How can a small helical protein grip a surface where greasy side chains lie among charged ones? It must cover the nonpolar patches while leaving each nearby charge either a partner or access to water. This site on a bacterial DUF3024 domain-containing protein poses that problem to a 69-residue minibinder.

Target sequence: MGFSEFEIKRYQMILDDFMESKRPPVEIRDELDIAYRIENQSVVIFEIRPEFQNPSSKIEIEVAKTTYVRTKNKWKLFWMRRDLKWHSYEPDLFSDSIEEVLSVIDKDENGCFWG

Starting binder: DAERRRWLRRIDALLAEARRFPPAAVRDLIRALQRIRRFLAGGGNIEPQFMRKLLRWLRSFLDEVRRRQ

Predicted structure:
Amino acid sequence: MGFSEFEIKRYQMILDDFMESKRPPVEIRDELDIAYRIENQSVVIFEIRPEFQNPSSKIEIEVAKTTYVRTKNKWKLFWMRRDLKWHSYEPDLFSDSIEEVLSVIDKDENGCFWG
Amino acid sequence: DAERRRWLRRIDALLAEARRFPPAAVRDLIRALQRIRRFLAGGGNIEPQFMRKLLRWLRSFLDEVRRRQ
Repeated sequence: MGFSEFEIKRYQMILDDFMESKRPPVEIRDELDIAYRIENQSVVIFEIRPEFQNPSSKIEIEVAKTTYVRTKNKWKLFWMRRDLKWHSYEPDLFSDSIEEVLSVIDKDENGCFWG
Repeated sequence: DAERRRWLRRIDALLAEARRFPPAAVRDLIRALQRIRRFLAGGGNIEPQFMRKLLRWLRSFLDEVRRRQ
């Protein structure tokens, strides 16, 4: 079961603020930008970069996913590894709020998200 | 601002390497490097983690060009 319209609006406000502070400077965005999407009870954060052989085309590279687990009232965090699969982020697997999850992603203490 | 100078040196090294290949193979890479260089040299600020990722990606791009030559 996905998020309600009210939940989506609330999370979008939080995510938009995060993106405003985290996105690279506008001068660099042609080479690297970031965005998010909300899917069901998950938020996916991804990078946007030019394709190597066709730089007028952009590719999306998934970086982080956080899923709200209603039974626990917590957010589970995943990261994308080189095998192109989502892996649980063991150092901080669960957070109490989306704000806390975004802080973990931002700090990236282990270099798993931006690193 | 030792970190900015270090980043600029790495970009200049990548530019020097790239210029040894046929222009058609590296045109977009050189344009990207020059854009980033102008931004940094002009005093632009970027989070170190993004800069590290950019430099790693640009190195990977150049290594791919080398493998194809």

Nothing here has been assayed; all structures and effects on binding are a model's predictions. Each mutant is made from the running best, initially the starting binder, and mutations always refer to the binder.

Problem 1. Loop residue Ile46 rests on the target's Pro25 and Ile28, while Phe50, in helix 3, sits among its Lys22, Pro24, Leu32, Ile34 and Trp114. What does I46F/F50V do?

Solution. It is predicted to be harmful. The mutant cannot be placed reliably, so its contacts are unknown, but valine may be too small for the Phe50 pocket.

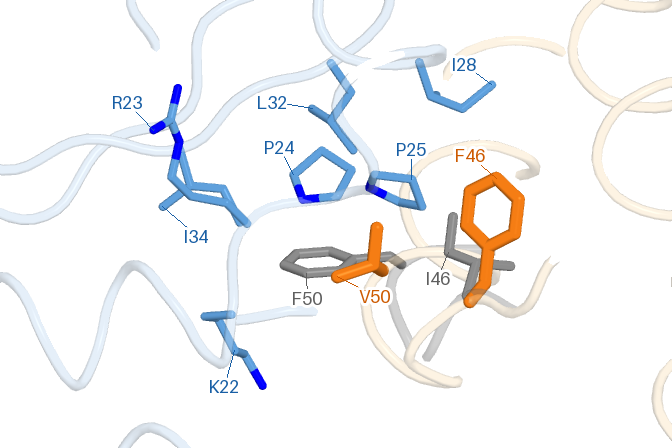
I46F/F50V near target Pro24, Pro25, Ile28 and Leu32, with old side chains gray, new ones orange and target residues blue. Dashes in these pictures mark polar contacts in a single prediction; a bond that most other predictions lack is treated as absent in the text.

Problem 2. Phe39, in helix 2, lies against target Pro25, Glu27 and Ile28, and Leu54, in helix 3, against target Glu31 and Leu32. How does F39Y/L54F fare?

Solution. It ranks far lower, with no trustworthy bound arrangement. Both mutations add bulk, so crowding is plausible, though neither can be singled out.

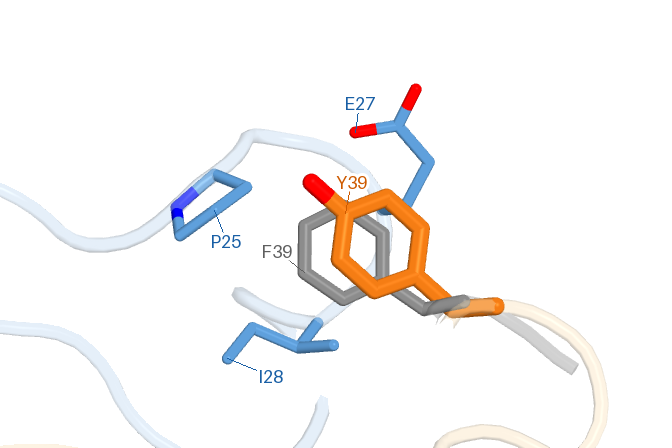
F39Y beside target Pro25, Glu27 and Ile28.

Problem 3. The binder's loop residue Glu47 pairs with target Lys22 near the like-charged Asp106, and its Phe61, in helix 3, touches target Phe52. What follows from E47L/F61I?

Solution. The mutant ranks lower. Leu47 only grazes Lys22, Ile61 still meets Phe52, and binder Ala32 leaves target Glu31. Isoleucine may suit position 61 poorly, but the contacts establish no cause.

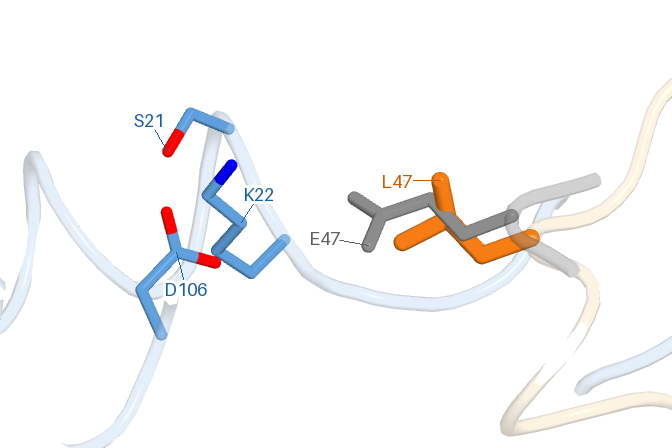
E47L beside target Lys22 and Asp106.

Problem 4. E47T/E64D replaces the same partner of target Lys22 and shortens Glu64, which leans from helix 3 onto target Phe52. Where does it rank?

Solution. Far lower. No dependable complex emerges to explain this, although aspartate generally supports a helix less well than glutamate.

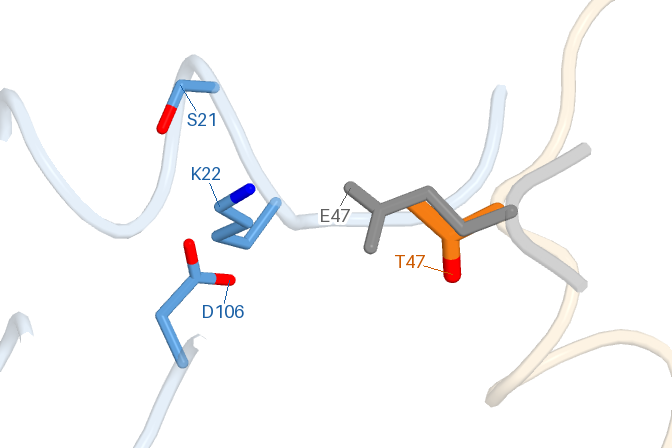
E47T near target Ser21, Lys22 and Asp106.

Problem 5. In helix 3, Arg56 skims target Trp114 and Gly115, and Phe61 meets target Phe52. What is the effect of R56Y/F61D?

Solution. It is predicted to be very helpful, and both mutations enter the running best. Tyr56 has no lasting contact, whereas Asp61 keeps Phe52 and adds a salt bridge to target Arg49. Binder Ala25 also gains a backbone hydrogen bond to target Gln53. The new charge pair is a likely contributor, though the mutations are not separated here.

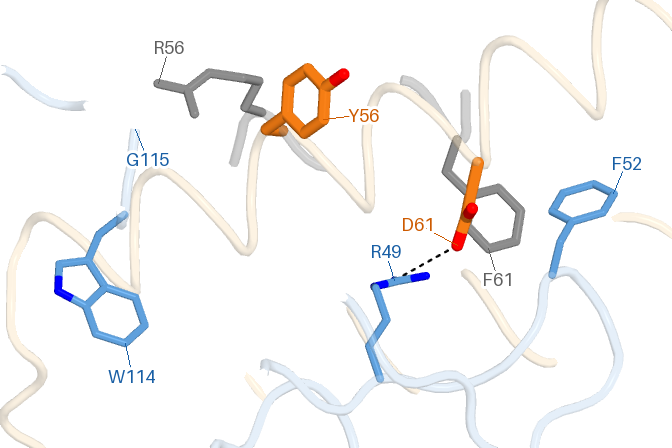
R56Y/F61D with target Arg49, Phe52, Trp114 and Gly115.

Problem 6. Along helix 2, Asp28 touches target Pro55, and Phe39 covers target Pro25, Glu27 and Ile28. How does D28E/F39I compare?

Solution. It ranks far lower. Glu28 additionally reaches target Gln53, but Ile39 and binder Ile46 both lose Pro25. Isoleucine branches next to the backbone, at the beta carbon, and may fit this helical site awkwardly.

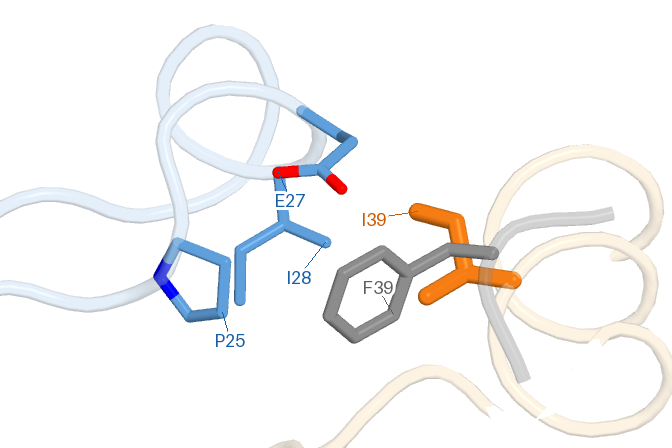
F39I beside target Pro25, Glu27 and Ile28.

Problem 7. Lys53, in helix 3, runs along target Leu32 and Trp114 and forms a salt bridge with the target's Glu47. Phe39 covers the target's Pro25 patch. What about F39V/K53Y?

Solution. The pair is predicted to be very harmful. Val39 loses Pro25, while Tyr53 trades the salt bridge for hydrogen bonds to target Glu47 and the backbone of target Phe113. Branching at 39 or bulk at 53 could be responsible.

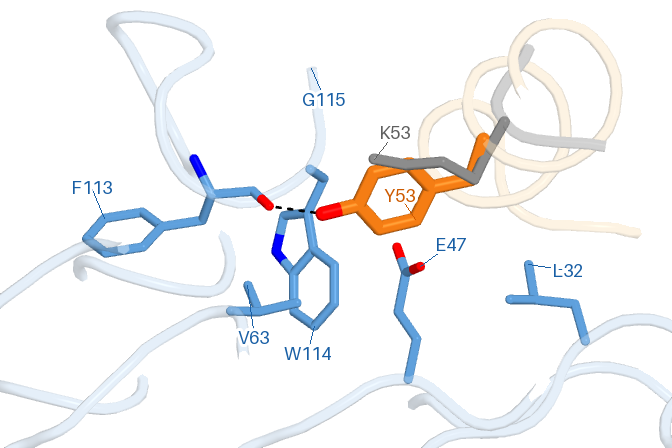
K53Y among target Leu32, Glu47, Phe113 and Trp114.

Problem 8. F39D/K53A alters the same two residues, which face target Pro25 and Glu47 respectively. What happens?

Solution. It is predicted to be harmless, ranking about level, and is not kept. Asp39 touches target Ile28 but sits near the negative Glu27, Ala53 retains only target Trp114, and binder Tyr56 finds target Arg82. Apparently neither the ring nor the salt bridge is indispensable, although compensation is possible.

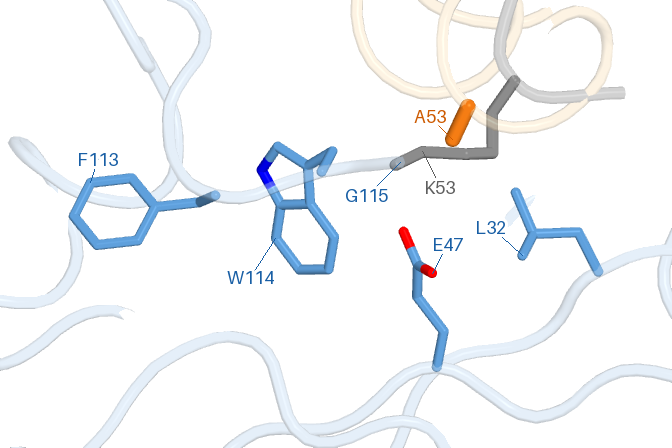
K53A near target Leu32, Glu47 and Trp114.

Problem 9. Phe39 spans target Pro25, Glu27 and Ile28, and Phe50 fills the pocket around target Leu32 and Ile34. How does F39I/F50V rank?

Solution. Lower. Of their target partners, Ile39 keeps only Glu27 and Val50 only Pro24. An underfilled pocket probably contributes, as valine cannot reach the nonpolar surface that the ring covers.

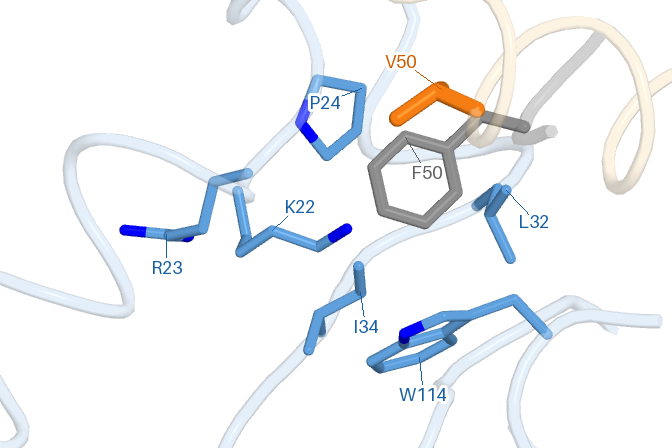
F50V among target Pro24, Leu32, Ile34 and Trp114.

Problem 10. Lys53 pairs with target Glu47, and Asp61 with target Arg49. What comes of K53M/D61E?

Solution. The mutant ranks far lower. Met53 keeps its neighbours without the charge pair, and Glu61 still bridges to Arg49, but the binder's links from Ala25 to target Gln53 and from Arg35 to target Asp30 disappear. The longer acid or the methionine may shift how the binder sits.

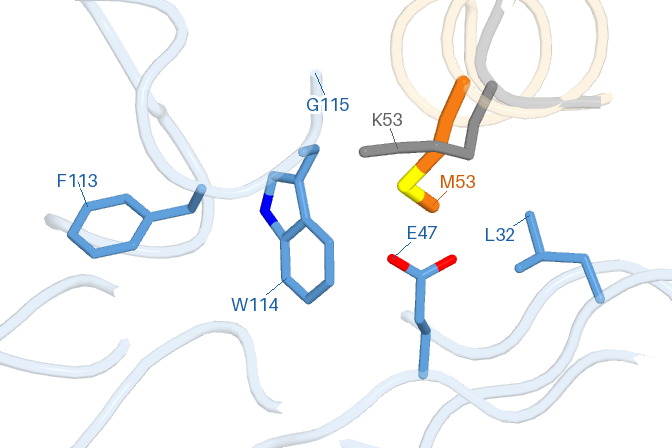
K53M near target Leu32, Glu47 and Trp114.

Problem 11. Arg35, in helix 2, forms salt bridges with target Asp30 and Glu31, while Tyr56 has no stable partner. What does R35K/Y56R do?

Solution. It ranks higher and becomes the running best. Lys35 keeps both bridges, and the restored Arg56 again skims target Trp114 and Gly115. Lysine may suit the acidic pair better, but some packing is lost elsewhere, and the contacts do not explain the gain.

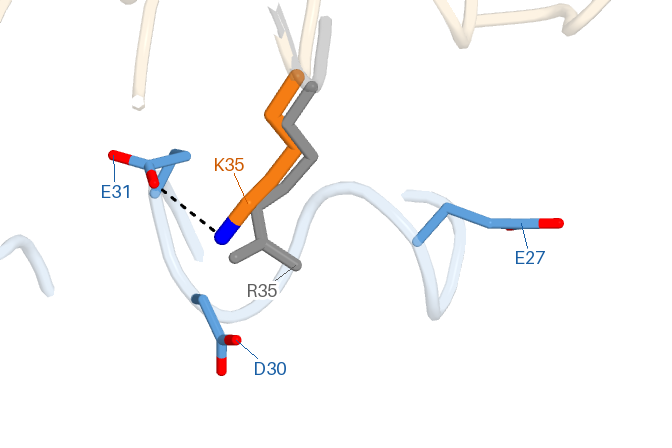
R35K with target Glu27, Asp30 and Glu31.

Problem 12. Binder Glu47 pairs with target Lys22 near Asp106, and Phe50 occupies the adjoining pocket. How does E47W/F50I fare?

Solution. It ranks about the same, so the running best stands. Ile50 retains target Pro24, Leu32, Ile34 and Trp114, while Trp47 lies against target Lys22 and Trp114 and hydrogen-bonds to Asp106. Isoleucine may fill the pocket adequately, or tryptophan may offset a loss.

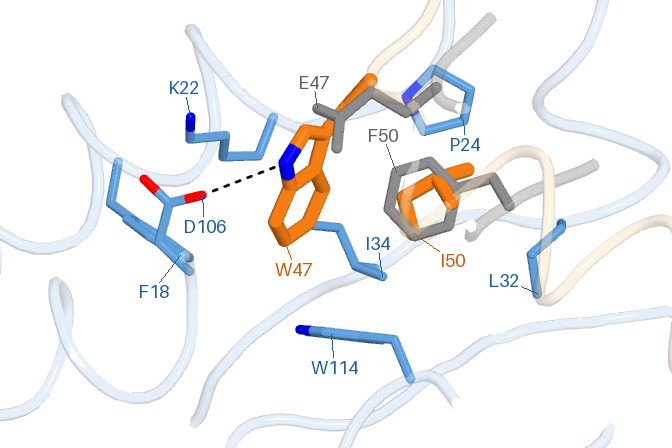
E47W/F50I among target Lys22, Leu32, Asp106 and Trp114.

Problem 13. In helix 3, Gln49 touches target Trp114, and Trp57 spreads over target Leu32, Glu47, Arg49 and Ile61. What is expected of Q49Y/W57E?

Solution. It is predicted to be very harmful. Tyr49 turns to target Lys22. Glu57 contacts only Arg49, forming a salt bridge as binder Asp61 loses its own. The mutant seems to give up broad packing merely to exchange one charge pair for another.

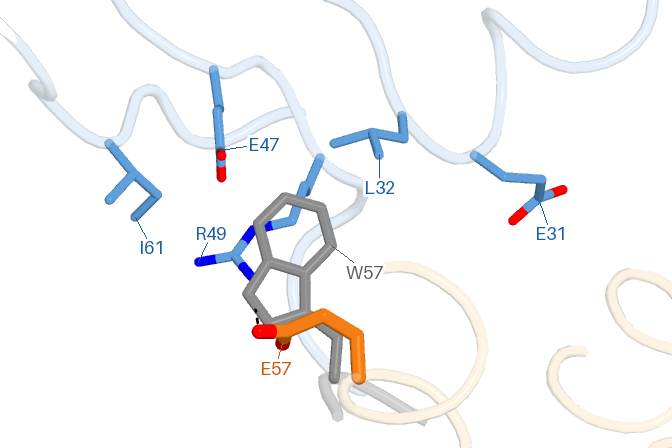
W57E near target Leu32, Glu47, Arg49 and Ile61.

Problem 14. Phe39 rests on the target's Pro25 patch, and binder Glu47 bridges to target Lys22. Where does F39H/E47A land?

Solution. About level, and it is not carried forward. His39 holds target Pro25 and Ile28, while Ala47 makes no persistent contact. A flat ring seems an acceptable substitute at 39, and losing the salt bridge may be balanced by relief from target Asp106.

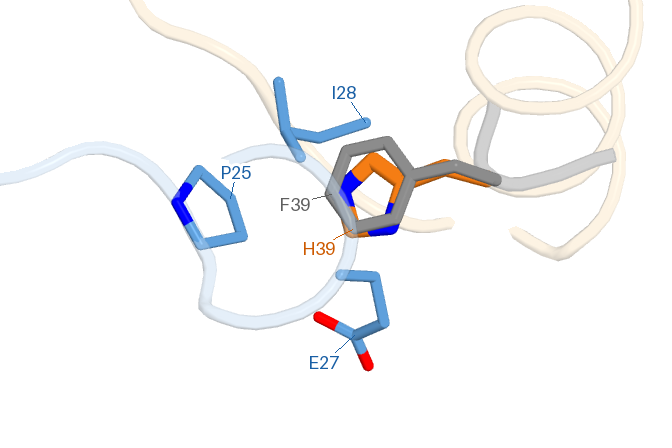
F39H beside target Pro25, Glu27 and Ile28.

Problem 15. With Phe39 on that same patch and Lys53 against target Leu32 and Glu47, what does F39V/K53H bring?

Solution. A far lower rank. Val39 retains only target Ile28, and His53 hydrogen-bonds to target Glu47 and the Trp114 backbone. Since F39D/K53A is tolerated, awkward shape is a likelier cause than missing contacts alone.

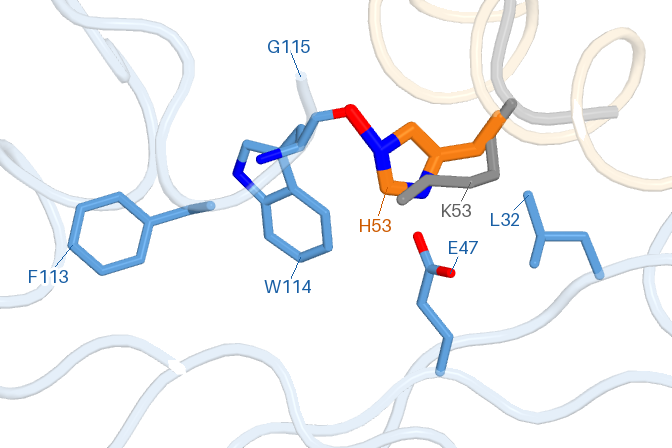
K53H near target Leu32, Glu47 and Trp114.

Problem 16. Loop residue Asn45 brushes target Pro25, and Gln49 leans on target Trp114. How does N45L/Q49Y compare?

Solution. It is predicted to be harmful. Leu45 stays peripheral. Tyr49 keeps Trp114 and hydrogen-bonds to target Lys22, but binder Phe50 loses Trp114, as in the other Q49Y mutant. Tyrosine may therefore disturb the neighbouring pocket.

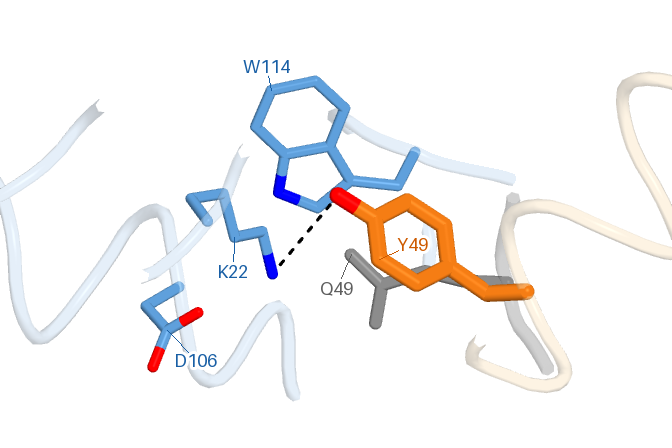
Q49Y with target Lys22, Asp106 and Trp114.

Problem 17. Lys53 and Trp57 both touch target Leu32 and Glu47, with Trp57 extending to target Arg49 and Ile61. What follows from K53Y/W57Y?

Solution. The mutant ranks far lower. Tyr53 hydrogen-bonds to target Glu47 and Tyr57 to the backbone of target Glu31, but Tyr57 keeps only Arg49 of its former partners. The new bonds probably cannot repay lost packing or added bulk at 53.

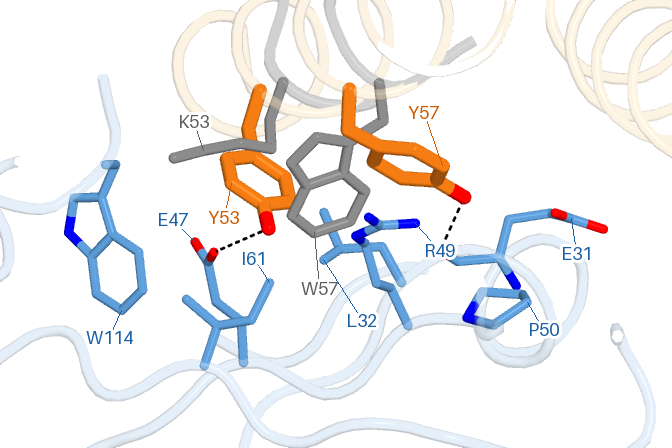
K53Y/W57Y among target Glu31, Leu32, Glu47 and Arg49.

Problem 18. Phe39 covers the target's Pro25 patch, and Arg68, late in helix 3, touches target Phe52. What does F39I/R68F do?

Solution. It is predicted to be very harmful. Phe68 finds no steady partner, Ile39 and binder Ile46 lose Pro25, and binder Lys35 loses its bridge to target Glu31. Branching at 39 is again a suspect, alongside the loss at 68.

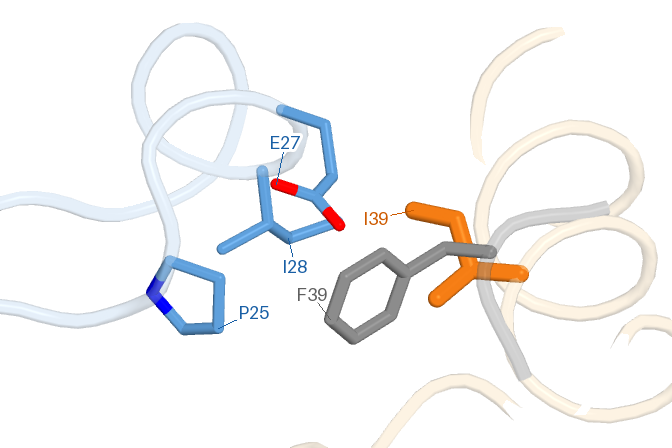
F39I near target Pro25, Glu27 and Ile28.

Problem 19. Ile36, in helix 2, only just reaches target Ile28, and binder Glu47 pairs with target Lys22. How does I36V/E47Q rank?

Solution. About the same: it is predicted to be harmless and is not kept. Val36 remains marginal, and Gln47 hydrogen-bonds to Lys22. Removing the charge plausibly sheds both an attraction and the repulsion from target Asp106.

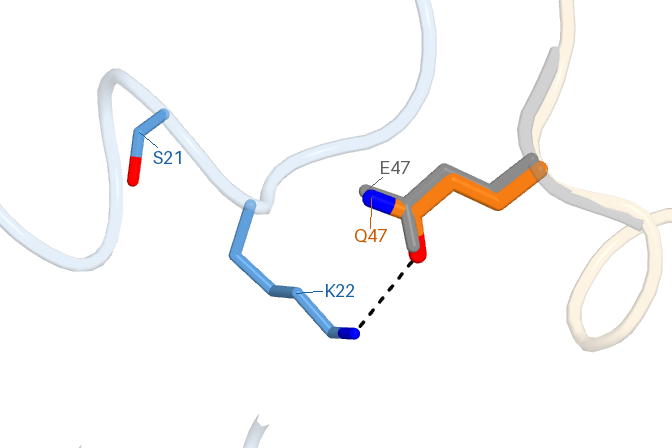
E47Q beside target Ser21 and Lys22.

The overall best is the mutant from Problem 11, which differs from the start by R35K/F61D and ranks far higher than it.

Final binder: DAERRRWLRRIDALLAEARRFPPAAVRDLIRALQKIRRFLAGGGNIEPQFMRKLLRWLRSDLDEVRRRQ

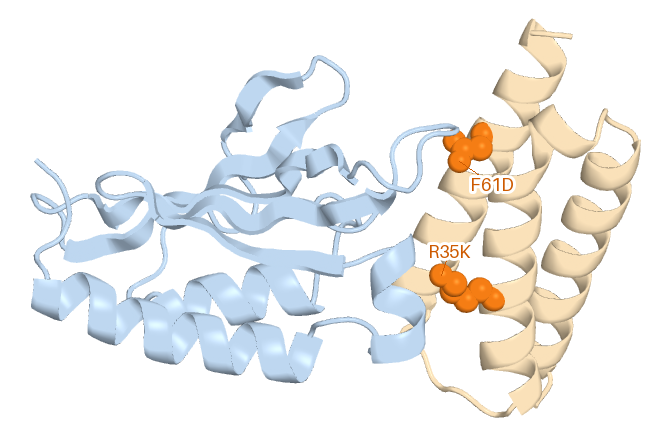
The whole final complex, with the target pale blue, the binder pale orange and the R35K/F61D side chains as orange spheres.

The predictions favor a nonpolar centre flanked by matched charges. In the centre, they favor a large hydrophobic residue at binder position 50 for the target's Pro24, Leu32, Ile34 and Trp114, and tryptophan at 57 across the target's Leu32, Arg49 and Ile61. A flat phenylalanine or histidine at 39 joins binder Ile46 over target Pro25 and Ile28. On the flanks, the best design sets Lys35 against target Asp30 and Glu31, Lys53 against target Glu47, and the short acid Asp61 against target Arg49. Binder position 47 accepts side chains as different as alanine, glutamine and tryptophan.

Because the mutations come in pairs, the cautions are inferences. The predictions disfavor valine or isoleucine at 39, valine at 50, tyrosine at 49, bulky uncharged residues at 53 and the replacement of Trp57, even when the substitute offers a new hydrogen bond or salt bridge.